# Reading a nanobody interface with a CdiI immunity protein

Let's begin with a methionine. It sits on a helix of our target, a CdiI immunity protein domain-containing protein from Burkholderiaceae, and offers a greasy patch in a site rich in aspartate and glutamate.

Here is the target: MNYGTYDNLEQLLMGRFHEDYSIYGNSIPELVHSYNMTPDERAAMLDEITRFELVNSDCLDIAFESLFGCDCDPTLWGHTTASFLDELKHLLRE

And here is our starting nanobody: EVQLLESGGGEVQPGGSLRLSCAASGFTDSTDSASWYRQAPGKQREWVSHISSSGKLGYAESVKGRFTISRDNAKNTLYLQMSSLRAEDTAVYYCARKYRVGGRTVKVWGQGTLVTVKP

Computed backbone of the complex, before any changes:
Amino acid sequence: MNYGTYDNLEQLLMGRFHEDYSIYGNSIPELVHSYNMTPDERAAMLDEITRFELVNSDCLDIAFESLFGCDCDPTLWGHTTASFLDELKHLLRE
Amino acid sequence: EVQLLESGGGEVQPGGSLRLSCAASGFTDSTDSASWYRQAPGKQREWVSHISSSGKLGYAESVKGRFTISRDNAKNTLYLQMSSLRAEDTAVYYCARKYRVGGRTVKVWGQGTLVTVKP
């Protein structure tokens, strides 16, 4: 299995959503906007989120916790996993 | 249990270089992702650099072109080569590694190593 299929999403989450996130901002838009992305990285991250959702459509919460739970808990932001990923996609399409 | 030990910190003049090392004990999968963070006095930790399980490299904008992350899988060691150091690079540098156990990704931190760039 190729573990690199979510590299850009992983980097965002570990770089901006770790336990000391407040150095970067206090809302999801602030955190994401503080993270500099090339257009290619932005497109790749959108693709990664979409593939993650497709592959894990029946187990989204468990799959997210399994891969990214050490960096990010969407419920601390008032989100489900689904709504958190929707918010990220919205911000990436801006 | 995986344990991490950083070394290589010290005092250096502006423009100088240092190489940080992070040795892992109990490391079982050389393809796990690994990263460096730093914490300046009185501030929260900020992400510095990362190498993914697939080998993709990432750098904070403030260190791009000056810092290079690498790893030696045979020695279970992560490196951060720092050059063109500036006063604002003064911080305790921490390594972190992520690995999979029982179908779950866990993260472990080192104890940190101090880098001081004297004005």

Every structure and effect you will meet comes from a computed model of the interface, and none is measured. Numbering runs sequentially along each chain, without an antibody scheme.

That methionine is target M14, and H50 in the binder's CDR2 loop rests against it. The binder's framework reaches target E19 and D20, while its CDR3 loop runs past target S66 and pairs positive charges with target E10, E65 and D71. We compare each design with the best one so far, which I call the parent sequence.

## S53M/K107W

For binding to the target, S53M/K107W is predicted to be highly detrimental. In the parent, S53 in CDR2 only grazes the target, while K107 in CDR3 lies against target C70 and forms a salt bridge with target D71. The variant cannot be placed reliably. Losing that charge pair is a plausible cause, though we cannot separate the replacements, and we keep neither.

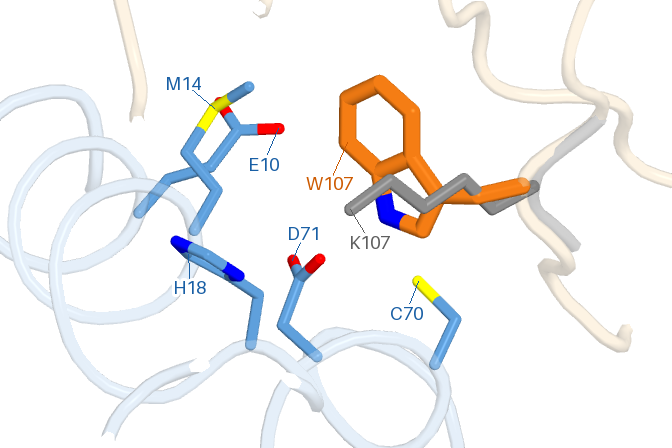
Binder K107W is overlaid on the parent pose near target C70 and D71, with the old side chain gray, the new one orange and target residues blue. Dashes in these pictures mark polar contacts in a single prediction; the discussion ignores those that don't recur across predictions.

## K56Y

K56Y, compared with the parent sequence, produces much looser predicted binding. This CDR2 lysine leans on target D7, and with tyrosine no dependable complex emerges. Perhaps a flexible, positive side chain suits that acidic neighbor better than a rigid ring. Lysine stays.

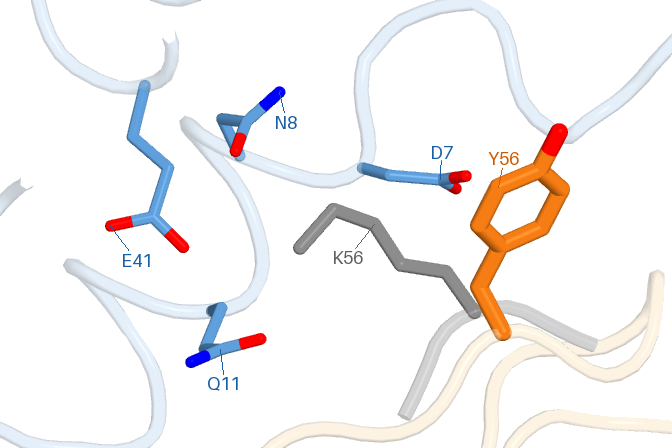
Binder K56Y is overlaid on the parent pose beside target D7, Q11 and E41.

## L57D/T105N

Variant L57D/T105N behaves as an improved binder in the model and becomes the parent sequence. Position 57 in CDR2 just brushes target Q11 either way. In CDR3, N105 keeps the backbone pairing with target S66, while its other hydrogen bond moves from the backbone of target S66 to that of L67.

Elsewhere, binder W47 meets target Y35, binder S52 settles against target D7, and binder K56 pairs with target E41, although binder R45 lets go of target E19. The gain may reflect this wider adjustment, and neither replacement can claim it alone.

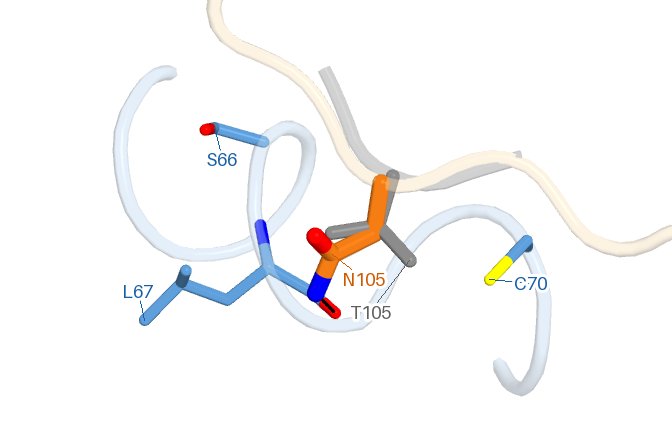
Binder T105N appears with target S66, L67 and C70.

## S52N

Think of S52N as a large downgrade to predicted binding. Serine in CDR2 both nestles against target D7 and hydrogen-bonds to it. Asparagine manages only a bond to that residue's backbone, and binder W47 loses its packing against target Q11 and Y35. I infer that even modest extra bulk here shifts the interface. We keep serine.

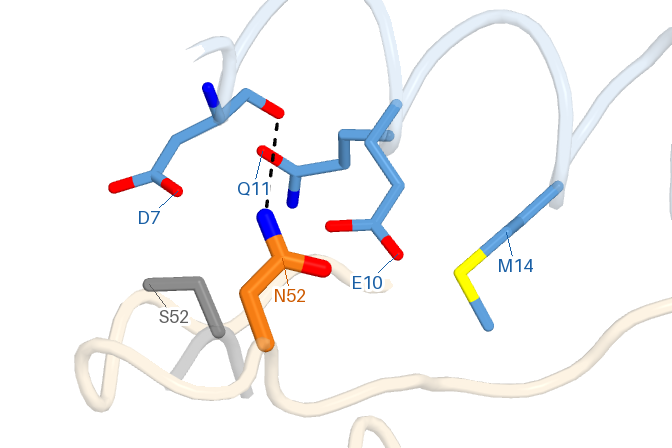
Binder S52N is shown among target D7, E10 and Q11.

## S52R/D57E

When we assess S52R/D57E, it is predicted to bind far less strongly than the parent sequence. Binder D57 hardly meets the target, so suspicion falls on putting a long arginine where serine fits against target D7. With paired replacements and no trustworthy pose, this design cannot settle the matter. The parent stands.

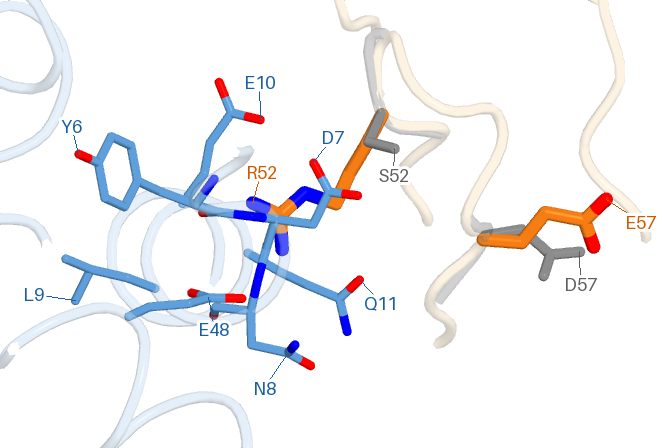
Binder S52R/D57E is overlaid on the parent pose near target D7, E10 and Q11.

## K98R

For predicted binding, K98R is severely detrimental. This CDR3 lysine bridges target E10 and D71, lies along target M14 and C70, and bonds to the backbone of target L67. Arginine keeps all of that but no longer packs against D71. Binder K56 also trades target E41 for D7 and N8. These modest shifts don't explain so large a drop. We retain lysine.

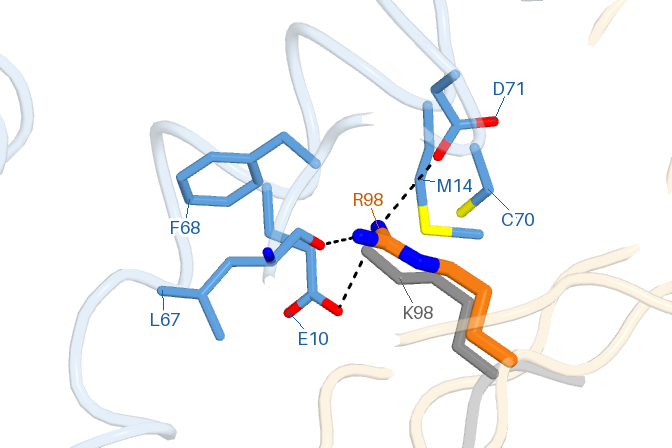
Binder K98R is drawn with target E10, M14, C70 and D71.

## S33P/R100P

Set against the parent sequence, S33P/R100P produces far looser modelled binding. In the parent, S33 in CDR1 hydrogen-bonds to target E10, and R100 in CDR3 to target S66. Proline can donate neither bond and constrains the backbone, which may be why no convincing pose appears. Both replacements are dropped.

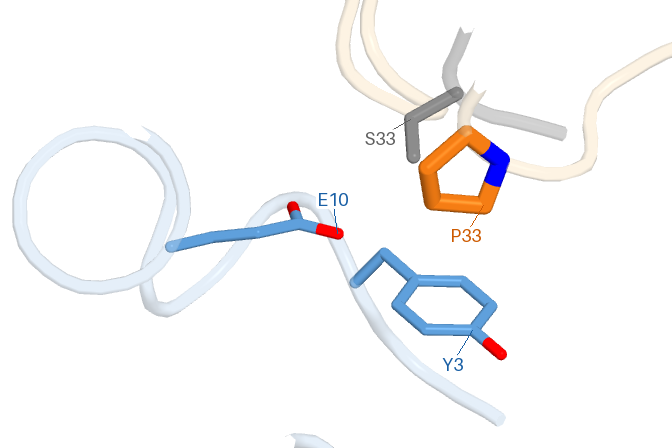
Binder S33P appears beside target Y3 and E10.

## D57I/R100Q

Variant D57I/R100Q behaves as a badly compromised binder in the prediction. Neither new side chain holds a lasting contact, so the light touch on target Q11 and the bond to target S66 both go. Binder W47 and E61 also lose target Y35 and N36, respectively. The damage looks distributed, and we stay with the parent.

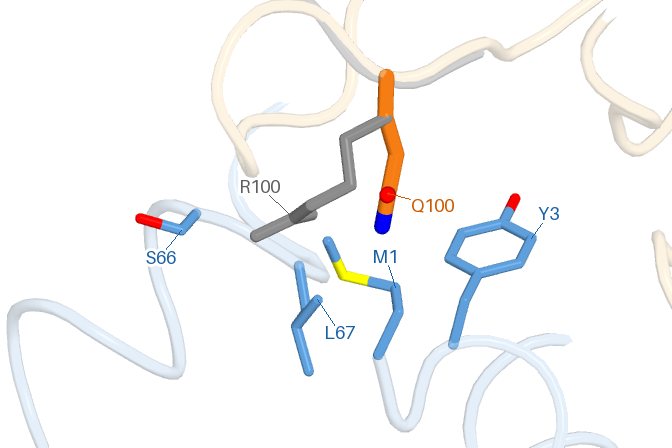
Binder R100Q is shown with target Y3, S66 and L67.

## G103E/N105S

Think of G103E/N105S as roughly neutral for computed binding. Both CDR3 positions keep their main-chain hydrogen bonds to target S66, and serine shifts the other bond at 105 from target L67 back to S66. Contacts made through the backbone plausibly leave some freedom in the side chains. With no clear gain, the parent is unchanged.

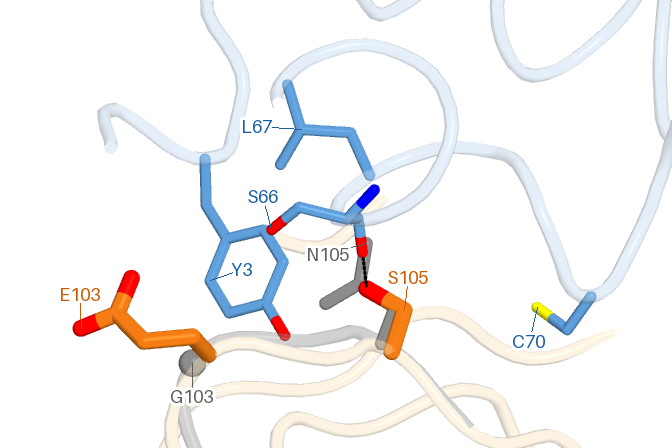
Binder G103E/N105S is drawn near target S66, L67 and C70.

## H50M/K98Y

Assessed for binding, H50M/K98Y is expected to hold the target far less strongly than the parent sequence. Binder H50 and K98 both touch target M14 in the parent, and the variant finds no reliable position. Tyrosine cannot supply the salt bridges to target E10 and D71, a likely cost, though methionine may contribute too. We take neither forward.

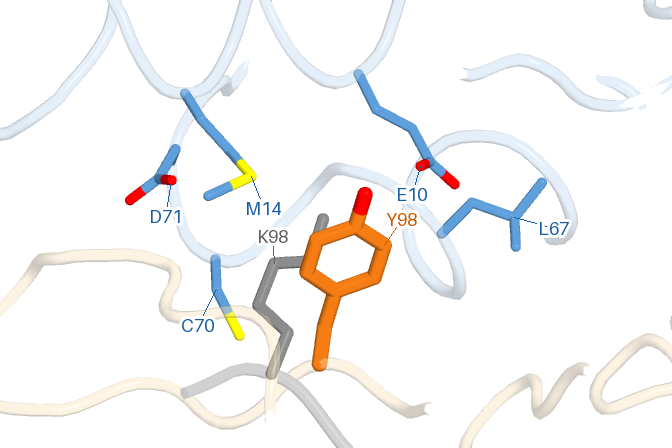
Binder K98Y appears among target E10, M14 and D71.

## S52R

For binding to the target, S52R alone is computed to be strongly detrimental. Serine's close fit with target D7 gives way to a complex too uncertain to interpret, so arginine does harm without D57E. You might expect a positive charge to suit an aspartate, but size seems to matter more here. Serine remains.

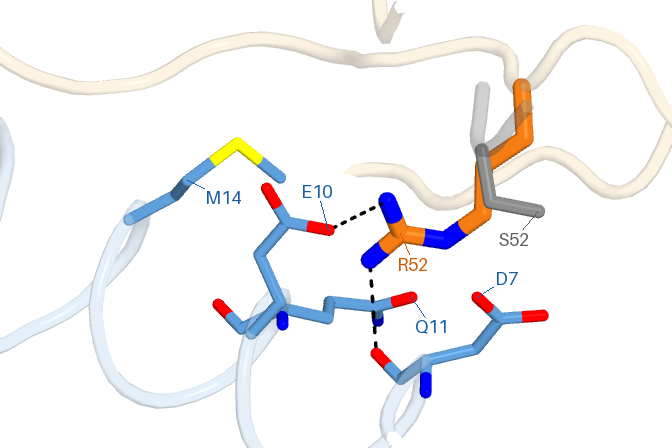
Binder S52R is shown beside target D7, E10 and Q11.

## D57Q/K98L

D57Q/K98L, compared with the parent sequence, gives much looser predicted binding, and we discard it. There is no credible pose to inspect. Leucine could in principle pack against target M14, but it offers no charge to target E10 or D71. Together with the arginine and tyrosine designs, this suggests that binder position 98 needs both lysine's charge and its shape, although D57Q is not tested alone.

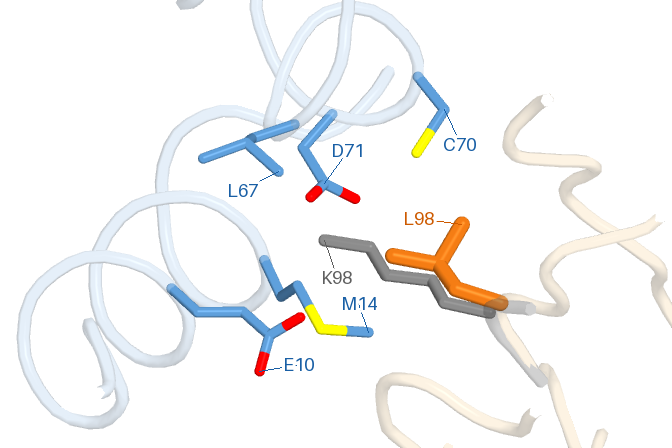
Binder K98L is overlaid on the parent pose among target E10, M14 and D71.

## S52H/G103Y

Variant S52H/G103Y is modelled as a severely compromised binder. Its placement is too uncertain to tell whether the bonds to target D7 and S66 survive. Histidine fits the pattern of larger residues faring poorly at binder position 52, but replacing the CDR3 glycine could also matter. The parent carries on.

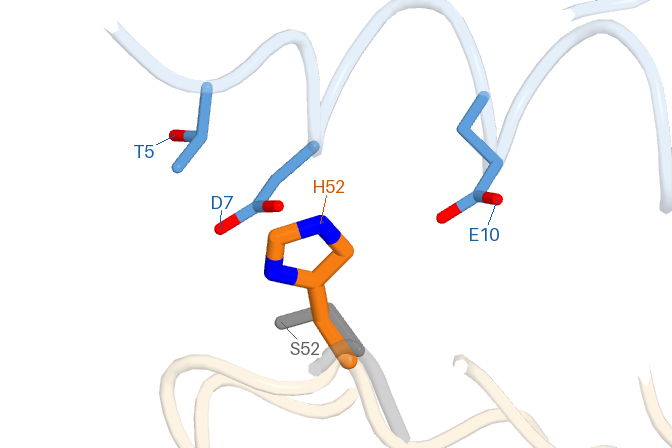
Binder S52H is overlaid on the parent pose near target T5, D7 and E10.

## D32N/S53I

Think of D32N/S53I as an upgrade to predicted binding, and as our new parent sequence. Neither position, in CDR1 and CDR2 respectively, steadily touches the target before or after. Yet binder H50 gains a hydrogen bond to target E10, binder K56 rests on target D7, and binder R100 bonds to the backbone of target S66, while some CDR3 packing is lost. Direct contacts don't explain the gain, so the effect may work through loop shape.

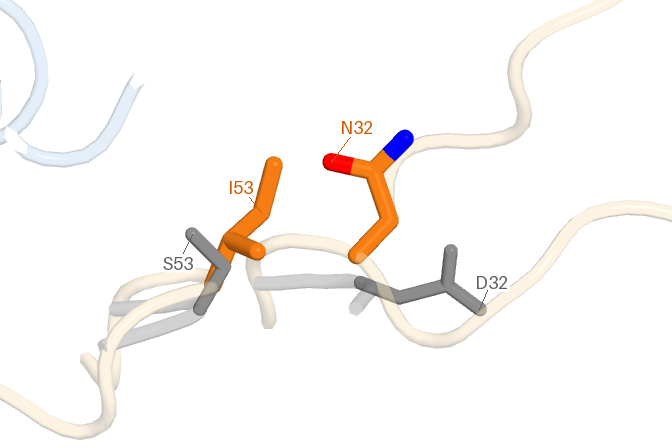
Binder D32N/S53I is shown with no target residue close enough to draw.

## H50Y

When we assess H50Y, it is predicted to bind more strongly than the parent sequence. Tyrosine preserves histidine's hydrogen bond to target E10 and its packing against target Q11 and M14. It adds packing against E10 and a bond to the backbone of target D7. The longer, hydroxyl-tipped side chain appears to cover this helix more fully. Here a single replacement earns the credit, and we carry it forward.

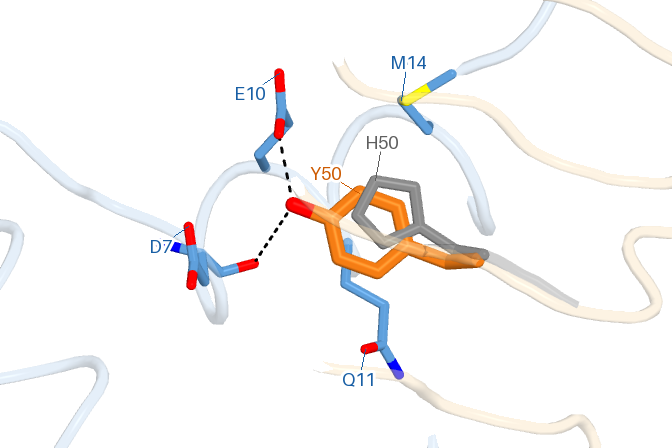
Binder H50Y is drawn with target D7, E10, Q11 and M14.

## R100M/R104Y

For modelled binding, R100M/R104Y is about neutral. Methionine gives up the hydrogen bonds to target S66 and merely skims the surface. Tyrosine exchanges the salt bridge with target E65 for packing against it. Either these CDR3 polar contacts contribute little or the new packing offsets their loss. We keep the arginines.

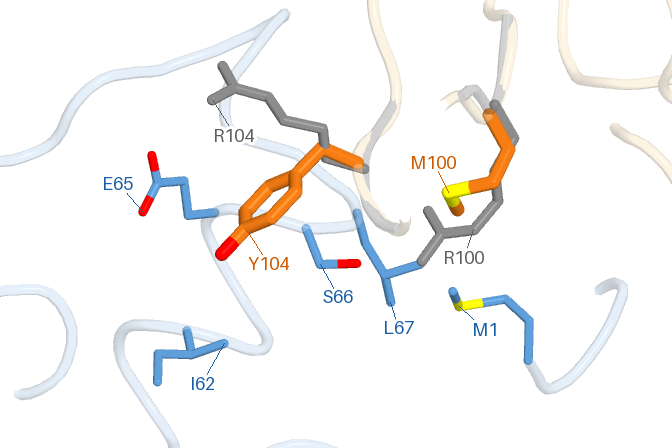
Binder R100M/R104Y appears beside target E65, S66 and L67.

## S33P/Y50H

Relative to the parent sequence, S33P/Y50H produces far looser computed binding, with no dependable pose. Histidine undoes the gain from tyrosine, but earlier parents docked with it. That points toward proline, which removes the binder hydroxyl that bonds to target E10, although S33P is never tested alone. Neither replacement is kept.

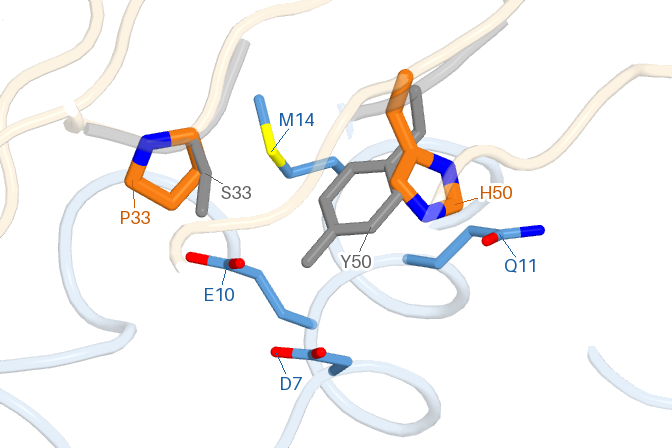
Binder S33P/Y50H is overlaid on the parent pose near target D7, E10 and M14.

## The resulting sequence

The best design overall carries D32N/H50Y/S53I/L57D/T105N. It is predicted to bind far better than the start, with a confidently modelled interface.

Here is its sequence: EVQLLESGGGEVQPGGSLRLSCAASGFTDSTNSASWYRQAPGKQREWVSYISISGKDGYAESVKGRFTISRDNAKNTLYLQMSSLRAEDTAVYYCARKYRVGGRNVKVWGQGTLVTVKP

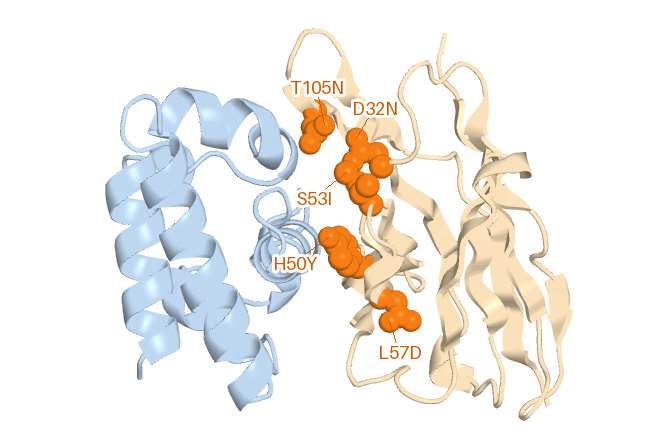
The whole complex shows the target in pale blue and the binder in pale orange, with side chains that differ from the start as orange spheres.

## What this target wants

At the center, the predictions favor side chains that lie against target M14 while reaching the acids around it. Tyrosine does this at binder position 50, and lysine at 98, where even arginine fares poorly. Nearby, they favor a small serine at binder 52 facing target D7, and lysine over tyrosine at 56. The best design also keeps binder S33 bonded to target E10 and binder K107 paired with target E19 and D71. Its framework contacts, through Y37, Q44, R45 and W47, are never varied.

Along target S66, the predictions favor preserving the backbone bonds from binder 103 and 105, with some latitude in the surrounding side chains. They favor L57D/T105N and D32N/S53I as pairs. They argue against enlarging binder 52 or replacing K98 and, less certainly because the replacements come together, against S53M/K107W, D57I/R100Q and prolines at 33 and 100. However acidic this site looks, a positive charge seems to help predicted binding only where its side chain fits.